# Mutating a minibinder against a yam cysteine proteinase inhibitor

A tryptophan on a loop is the most distinctive residue of this site, which otherwise consists largely of β-strands rich in nonpolar side chains. The target is a cysteine proteinase inhibitor from Dioscorea zingiberensis, possibly just one domain of it, and the binder is a 67-residue miniprotein.

Target sequence: MRVQNAHLVFIDVVKVTILPEVEGVIYYITLKASNFGVEQLYEAKVWVKDSTDYIELLDFHHVVDVLKDVETDKEKAHSNLVYFAKFAVKEYNREKNVDLVFVKVVDGRTEPVLDGKLYYITLEASNLGVVRSCEAIVWVKSSNIWPWLELVDFKPLLFSTPADK

Starting binder: SKMTKKELIKALKRIVKHLKEKAKKSPSPMMNAAINLLEQLLEHLEKDDDDDDIEIEIDLSAFKKAQ

Structure prediction before any mutation:
């Protein structure tokens, strides 16, 4: 059912880098696109040989570290946390057959791993109108293996966060 | 040291066409996603005749590394 789980909508091209090779060129194409409503960067690596019709997609992956712009970096980091938190709630709901409603991200941190990053997210979700704190761990892969997101852990905390707007 | 927008469009047309042919023979969710996004890029470039906002650069640093 989730074999093809991407819904990419192009937003903008950020950069195209051309790397000359002995037999042709490699295109590195960096794009901004939304996936399930959340903006991220994607990079496609395509090898094109000069004298033939040989063309190969060498790699395609998402890029979580996007820009050096300080203001943009802060906004992008928060948007990434929100996206991964929403994914975590959605995936938890599917796994447990429940209907938590995402409220907000409280906090988050990352930990580099061999293939990508682990996102440790503290979030609030509503269950039957009661807001609860939850902790989630989302593995965001840097490889081109789909699905590139996995829910590693999700734990609704026993003590509810005080009601808030 | 620069590639024109028209040269990029021409290259992208070849890339998308070829990748679609490969995807028909060996479907892959990753390849289908890449093709879809590159098609949207191509449509964007063909609609907009302006040459703004696309940073195209040639990186020669890889010529110094072993293959």
């Amino acid at each position: 059912m989730r074999v093809q789980n991407a819904h990419l909508v192009f937003i903008d091209v950020v950069k195209v880098t051309i790397l000359p090779e002995v037999e042709g060129v490699i295109y590195y194409i960096t794009l901004k696109a939304s996936n399930f409503g959340v903006e991220q960067l994607y990079e496609a690596k395509v090898w094109v040989k000069d004298s033939t019709d040989y063309i190969e997609l060498l790699d395609f992956h998402h890029v979580v570290d996007v820009l050096k712009d300080v203001e943009t970096d802060k906004e992008k980091a928060h948007s990434n946390l929100v996206y991964f938190a929403k994914f975590a709630v959605k995936e938890y709901n599917r796994e447990k057959n429940v209907d938590l409603v995402f409220v907000k991200v409280v906090d988050g941190r990352t930990e580099p791993v061999l293939d990508g990053k682990l996102y440790y997210i503290t979030l609030e979700a509503s269950n039957l109108g009661v807001v609860r704190s939850c902790e989630a761990i989302v593995w965001v892969k840097s490889s081109n293996i789909w699905p590139w997101l996995e829910l590693v852990d999700f734990k609704p905390l026993l003590f509810s966060t005080p009601a808030d707007k | 040291s620069k590639m024109t927008k028209k040269e990029l469009i021409k290259a992208l047309k070849r890339i998308v066409k070829h990748l679609k042919e490969k995807a028909k023979k060996s479907p892959s969710p990753m390849m289908n996603a890449a093709i879809n996004l590159l098609e949207q890029l191509l449509e964007h470039l063909e609609k907009d005749d302006d040459d703004d906002d696309i940073e195209i650069e040639i990186d020669l640093s890889a010529f110094k590394k072993a293959q």

Nothing here has been tested at the bench, and all structures and effects on binding come from computation. Each mutant is built on the best design so far, the working design, and compared with it.

## M30L and A33F

This pair is predicted to diminish binding sharply. Binder Met30, on helix 2, originally rests against target Phe60, Asn144 and Trp146, while binder Ala33 grazes target Leu8 and Phe60. The mutant has no reliable modelled pose. Leucine may lack methionine's reach, or the new ring may crowd the surface. Neither mutation is kept.

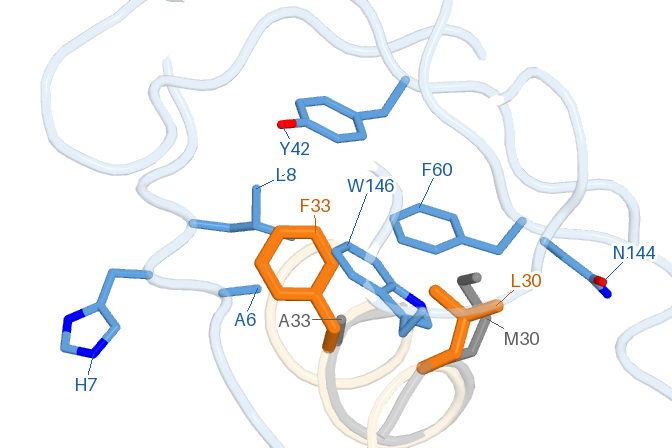
M30L and A33F overlaid on the earlier pose near target Leu8, Phe60 and Trp146, with old side chains gray, new ones orange and target residues blue. These views use one predicted model apiece and draw its polar contacts as dashes; the text goes by what most predictions agree on, which may be fewer bonds.

## L19N and L41V

The mutant scores far below the working design and is dropped. Binder Leu19 normally meets target Leu57, and binder Leu41 lies against target Phe10, Val13 and Leu31. No convincing pose emerges afterward. A polar asparagine and a shorter valine could each weaken this nonpolar packing.

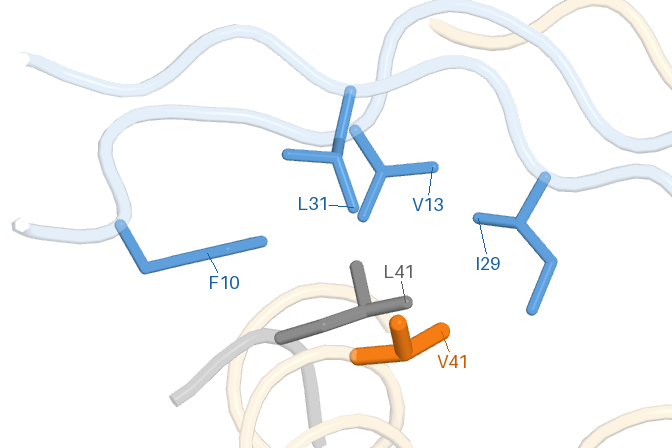
L41V beside target Phe10, Val13, Ile29 and Leu31.

## A33K and I58L

These mutations are computed to be unfavorable, so both are discarded. Binder Lys33 makes fuller contact with target Phe60 than alanine does, and Leu58, on the binder's strand, retains the contact with target Ile18. Binder Gln40 also picks up target Val9. The contacts don't explain the decline, though a charge beside a nonpolar patch or leucine's weaker strand preference might contribute.

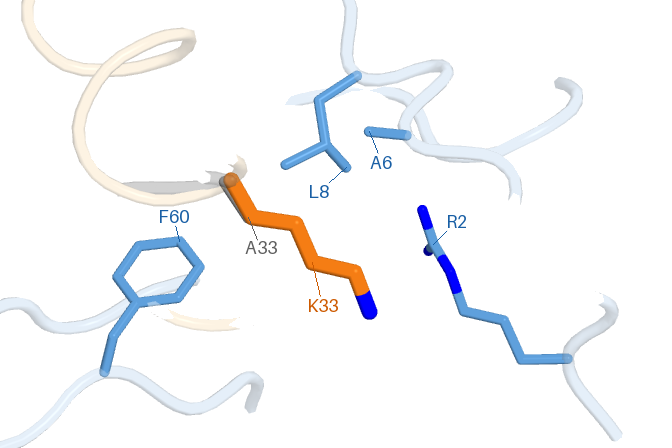
A33K near target Ala6, Leu8 and Phe60, with the old binder overlaid on the new pose.

## P29K and L37F

Together these are predicted to be very harmful, and the working design stands. Binder Pro29 only brushes target Gln4 and Trp146, but binder Leu37 nestles among target Leu8, Phe10, Leu31, Ala33, Tyr42 and Phe60. The mutant cannot be placed with confidence. A rigid ring may fit that pocket poorly, although this pair cannot separate the two effects.

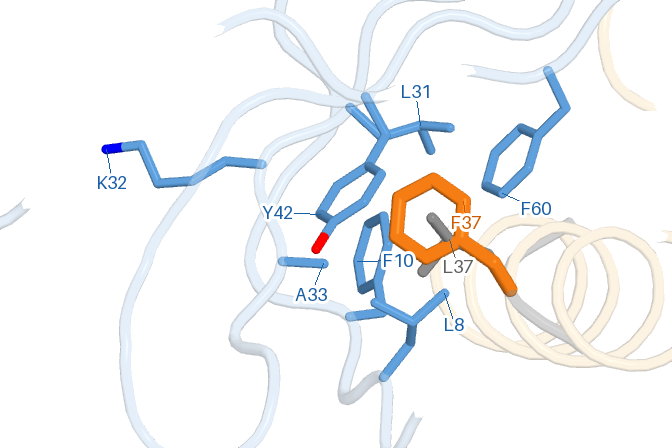
L37F overlaid on the earlier pose among target Leu8, Phe10, Leu31, Tyr42 and Phe60.

## L12H and L37I

This combination scores far below the working design and is set aside. Binder Leu12 starts with only a glancing contact to target Ile29, whereas binder Leu37 occupies the pocket just described. Again the pose is uncertain. Isoleucine branches closer to the backbone than leucine and may misfit, or histidine may be too polar for its surroundings.

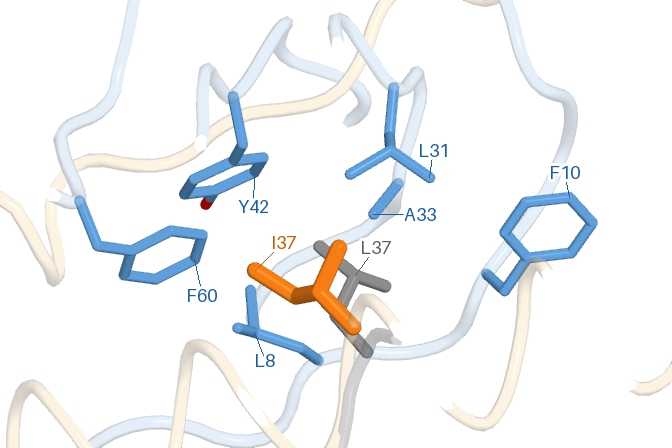
L37I overlaid on the earlier pose among target Leu8, Phe10, Leu31, Tyr42 and Phe60.

## L8F

L8F is predicted to boost binding and joins the working design. On binder helix 1, the original leucine contacts target Val16. Phenylalanine keeps that contact and extends to target Tyr27 and Ile29, suggesting that there is spare nonpolar surface for a ring to cover. Elsewhere, binder Ala33 now meets target Trp146.

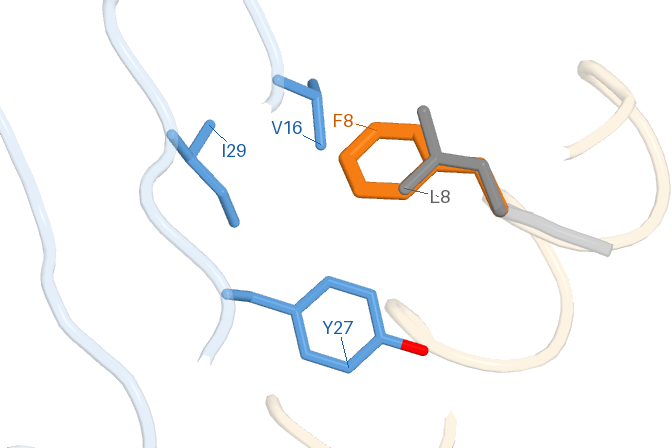
L8F against target Val16, Tyr27 and Ile29.

## R14Y and I15L

The pair is computed to be strongly unfavorable and is not retained. In the working design, binder Arg14 leans on target Ile55, and binder Ile15 sits among target Tyr27, Val46, Val48 and Ile55. The mutant yields no trustworthy pose. Either losing arginine's charge or reshaping the well-surrounded isoleucine could be responsible.

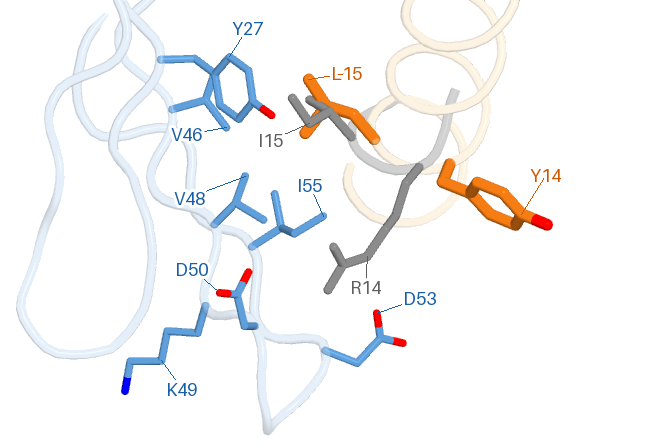
R14Y and I15L overlaid on the earlier pose near target Tyr27, Val46, Val48, Asp53 and Ile55.

## K22R and Q40W

Predicted binding diminishes greatly with these two, and both are dropped. Binder Lys22 hydrogen-bonds to the backbone of target Ile55. Binder Gln40 bonds to the backbone of target Leu8 and Phe10 while lying against Phe10. The mutant's placement is unresolved, but tryptophan cannot reproduce glutamine's compact donor and acceptor, which may be part of the problem.

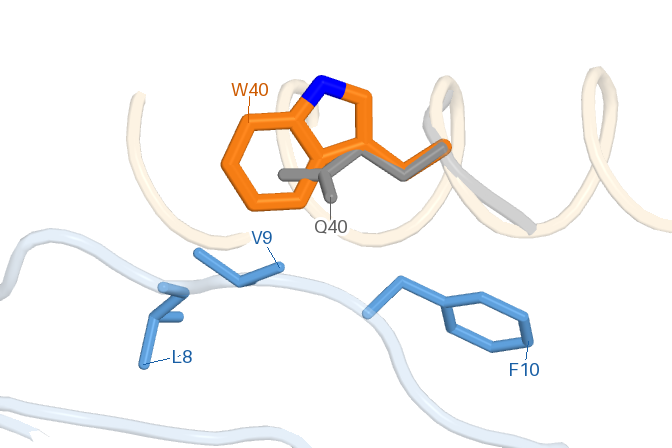
Q40W next to target Leu8, Val9 and Phe10.

## S26E

S26E is predicted to be harmless, scoring about level with the working design, and is not adopted. Neither serine nor glutamate in this binder loop makes a lasting target contact, which probably explains why the added charge is tolerated. Binder Gln40 gains a contact with target Val9, with no evident benefit.

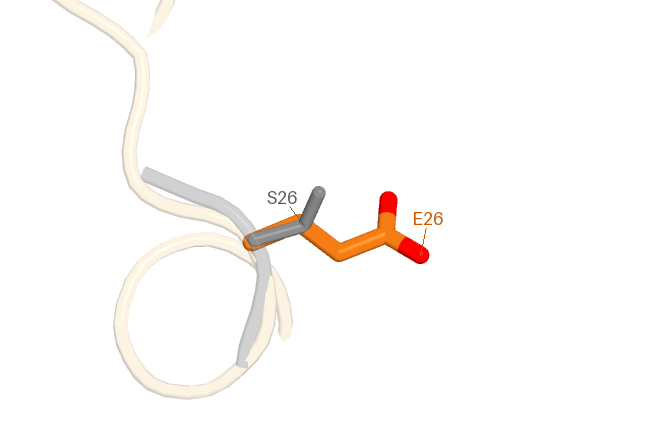
S26E, with no target residue close enough to be drawn.

## A34G and Q40R

This mutant scores below the working design and goes no further. Binder Ala34 sits against target Leu57 and Phe60, which glycine only skims. Binder Arg40 still lies on target Phe10 but loses glutamine's backbone hydrogen bonds. Binder Leu19 gains target Ile55 and Glu56, while binder Ala11 and Ala33 lose target Tyr27 and Trp146, respectively. Both mutations remove something plausibly useful, and glycine may also loosen the helix.

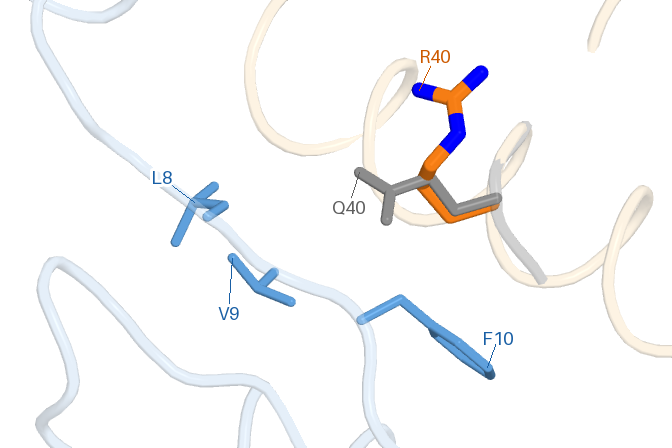
Q40R next to target Leu8, Val9 and Phe10.

## N32P and I58P

The two prolines are predicted to be very harmful and are discarded. Binder position 32 has no steady target contact before or after. Binder Pro58 trades isoleucine's packing on target Ile18 for faint contacts with Thr17 and Ile18. The pose shifts: binder Ile54 gains target Val16, while binder Arg14 and Ala33 lose target Ile55 and Trp146. Proline lacks a backbone NH, so it could distort helix 2, the strand, or both.

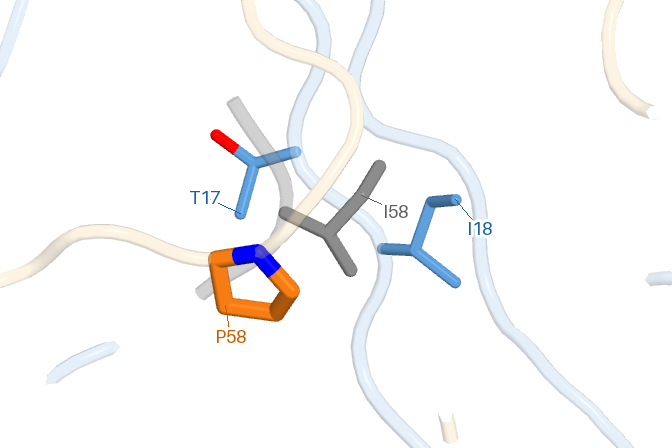
I58P near target Thr17 and Ile18, with the old binder overlaid on the new pose.

## N32D and L60D

The double mutant is computed to be favorable and becomes the working design. Binder Asp32, like the asparagine, makes no steady target contact. On helix 3, binder Asp60 settles against target Pro20, which leucine hardly reaches, while binder Arg14 loses target Ile55. Aspartate often suits the start of a helix, but the contacts don't establish which mutation helps.

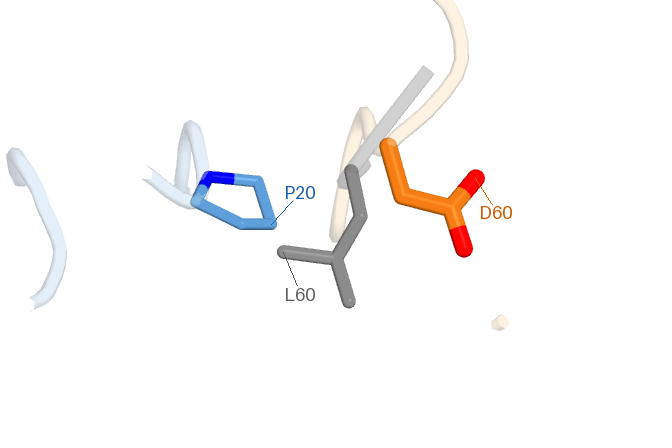
L60D beside target Pro20, with the old binder overlaid on the new pose.

## L41I

On its own, L41I is predicted to diminish binding severely, so leucine stays. Binder Ile41 keeps target Phe10 and Val13 but loses Leu31. Added contacts from binder Arg14 to target Ile55 and binder His18 to target Asp53 do not compensate. Together with the earlier valine mutant, this suggests that branching near the backbone denies the side chain the reach it needs.

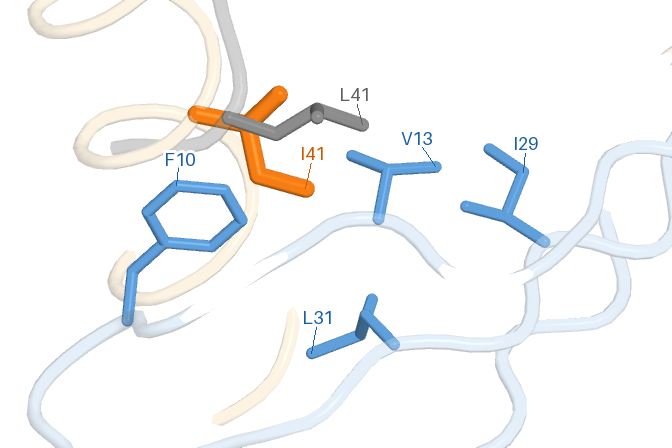
L41I beside target Phe10, Val13, Ile29 and Leu31.

## L37F

Tested alone, L37F scores far below the working design and is dropped. Binder Phe37 retains target Leu8, Leu31, Tyr42 and Phe60 and adds Ala44, but gives up Phe10 and Ala33. The ring apparently sits differently in the pocket. Since the isoleucine-containing mutant also fares badly, leucine's particular shape seems to matter more than simply being hydrophobic.

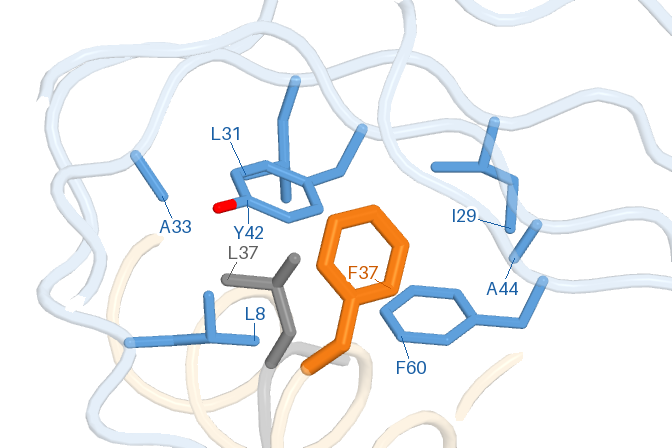
L37F among target Leu8, Leu31, Ala33, Tyr42, Ala44 and Phe60.

## E57L and D60N

These mutations are predicted to be helpful, and both enter the working design. Binder Leu57 makes the same backbone hydrogen bonds to target Val16 and Ile18 as glutamate, while binder Asn60 touches target Pro20 more lightly than aspartate. The contacts offer no clear explanation. Both mutations remove negative charge, which might help near a target with many acidic residues.

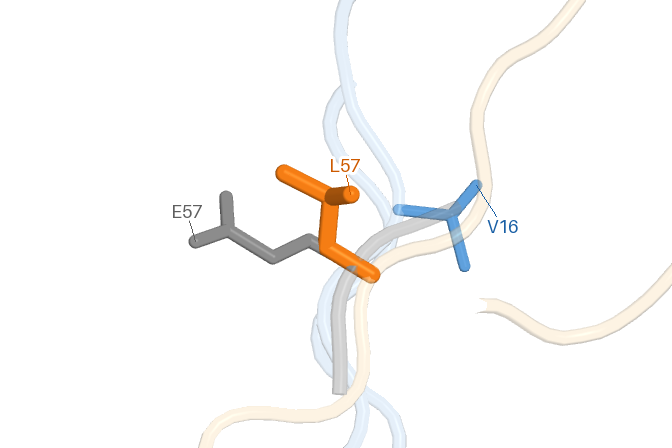
E57L alongside target Val16.

## I56A and L57I

This pair is computed to be unfavorable and is left out. Binder Ala56 still contacts target Val16 and Ile18, and binder Ile57 preserves the backbone pairing with them, but binder Phe63 loses target Glu21. Alanine presumably buries less nonpolar surface than the isoleucine it replaces, although the mutation at 57 could also contribute.

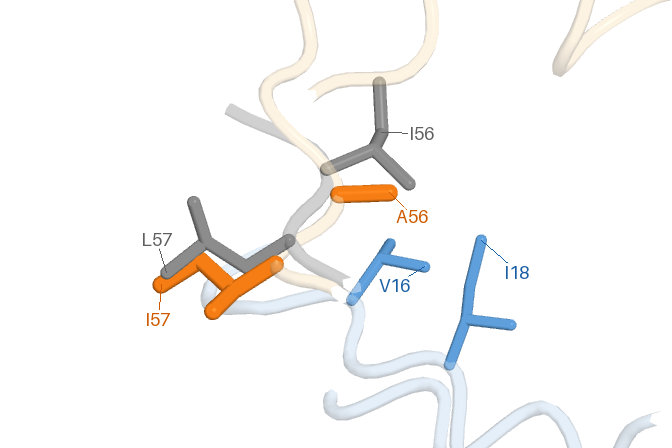
I56A and L57I alongside target Val16 and Ile18.

## R14L and L38Y

The mutant is predicted to bind much more weakly, and the working design is unchanged. Binder Arg14 by now forms a salt bridge with target Asp53 and rests on Ile55; leucine exchanges both for a contact with Thr52. Binder Leu38 only grazes target Ile29, Leu31 and Ala44, whereas tyrosine presses on Leu31, Ala44 and Phe60. Meanwhile, binder Ala33, Ala34 and Leu41 lose target Phe60, Leu57 and Val13, respectively. The ring may prop helix 2 away from the surface, and the lost salt bridge may add to the cost.

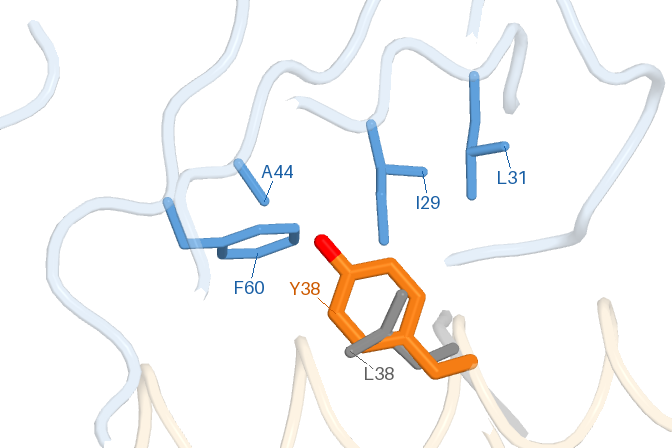
L38Y near target Ile29, Leu31, Ala44 and Phe60.

## What this target wants from a binder

The best design carries L8F, N32D, E57L and L60N. It scores far above the starting binder, with a confidently predicted interface.

Final binder: SKMTKKEFIKALKRIVKHLKEKAKKSPSPMMDAAINLLEQLLEHLEKDDDDDDIEILIDNSAFKKAQ

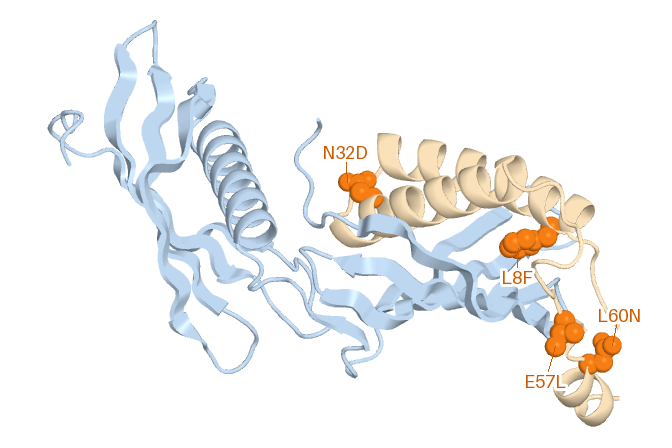
The final complex, with the target pale blue, the binder pale orange and side chains that differ from the start shown as orange spheres.

The predictions favor closely fitted nonpolar side chains on the target's strands. The clearest evidence comes from single mutations: keep binder Leu37 in the pocket around target Leu8, Phe10, Leu31, Tyr42 and Phe60, keep binder Leu41 reaching target Leu31, and use phenylalanine at binder position 8 to cover target Val16, Tyr27 and Ile29.

Paired mutations give weaker support for the rest. They favor nonpolar Ile15, Leu19, Met30 and Ile56 on the binder, with small alanines at 33 and 34 against target Phe60. The favored polar anchors are binder Arg14 for target Asp53, and binder Lys22 and Gln40 for the target's backbone. Binder residues 57 to 59 should remain a regular strand paired with target Val16 and Ile18.

The models argue against early-branching side chains at binder position 41 and a ring at 37. Less certainly, they discourage extra bulk at 33, 38 and 40, and proline within helix 2 at 32 or in the strand at 58.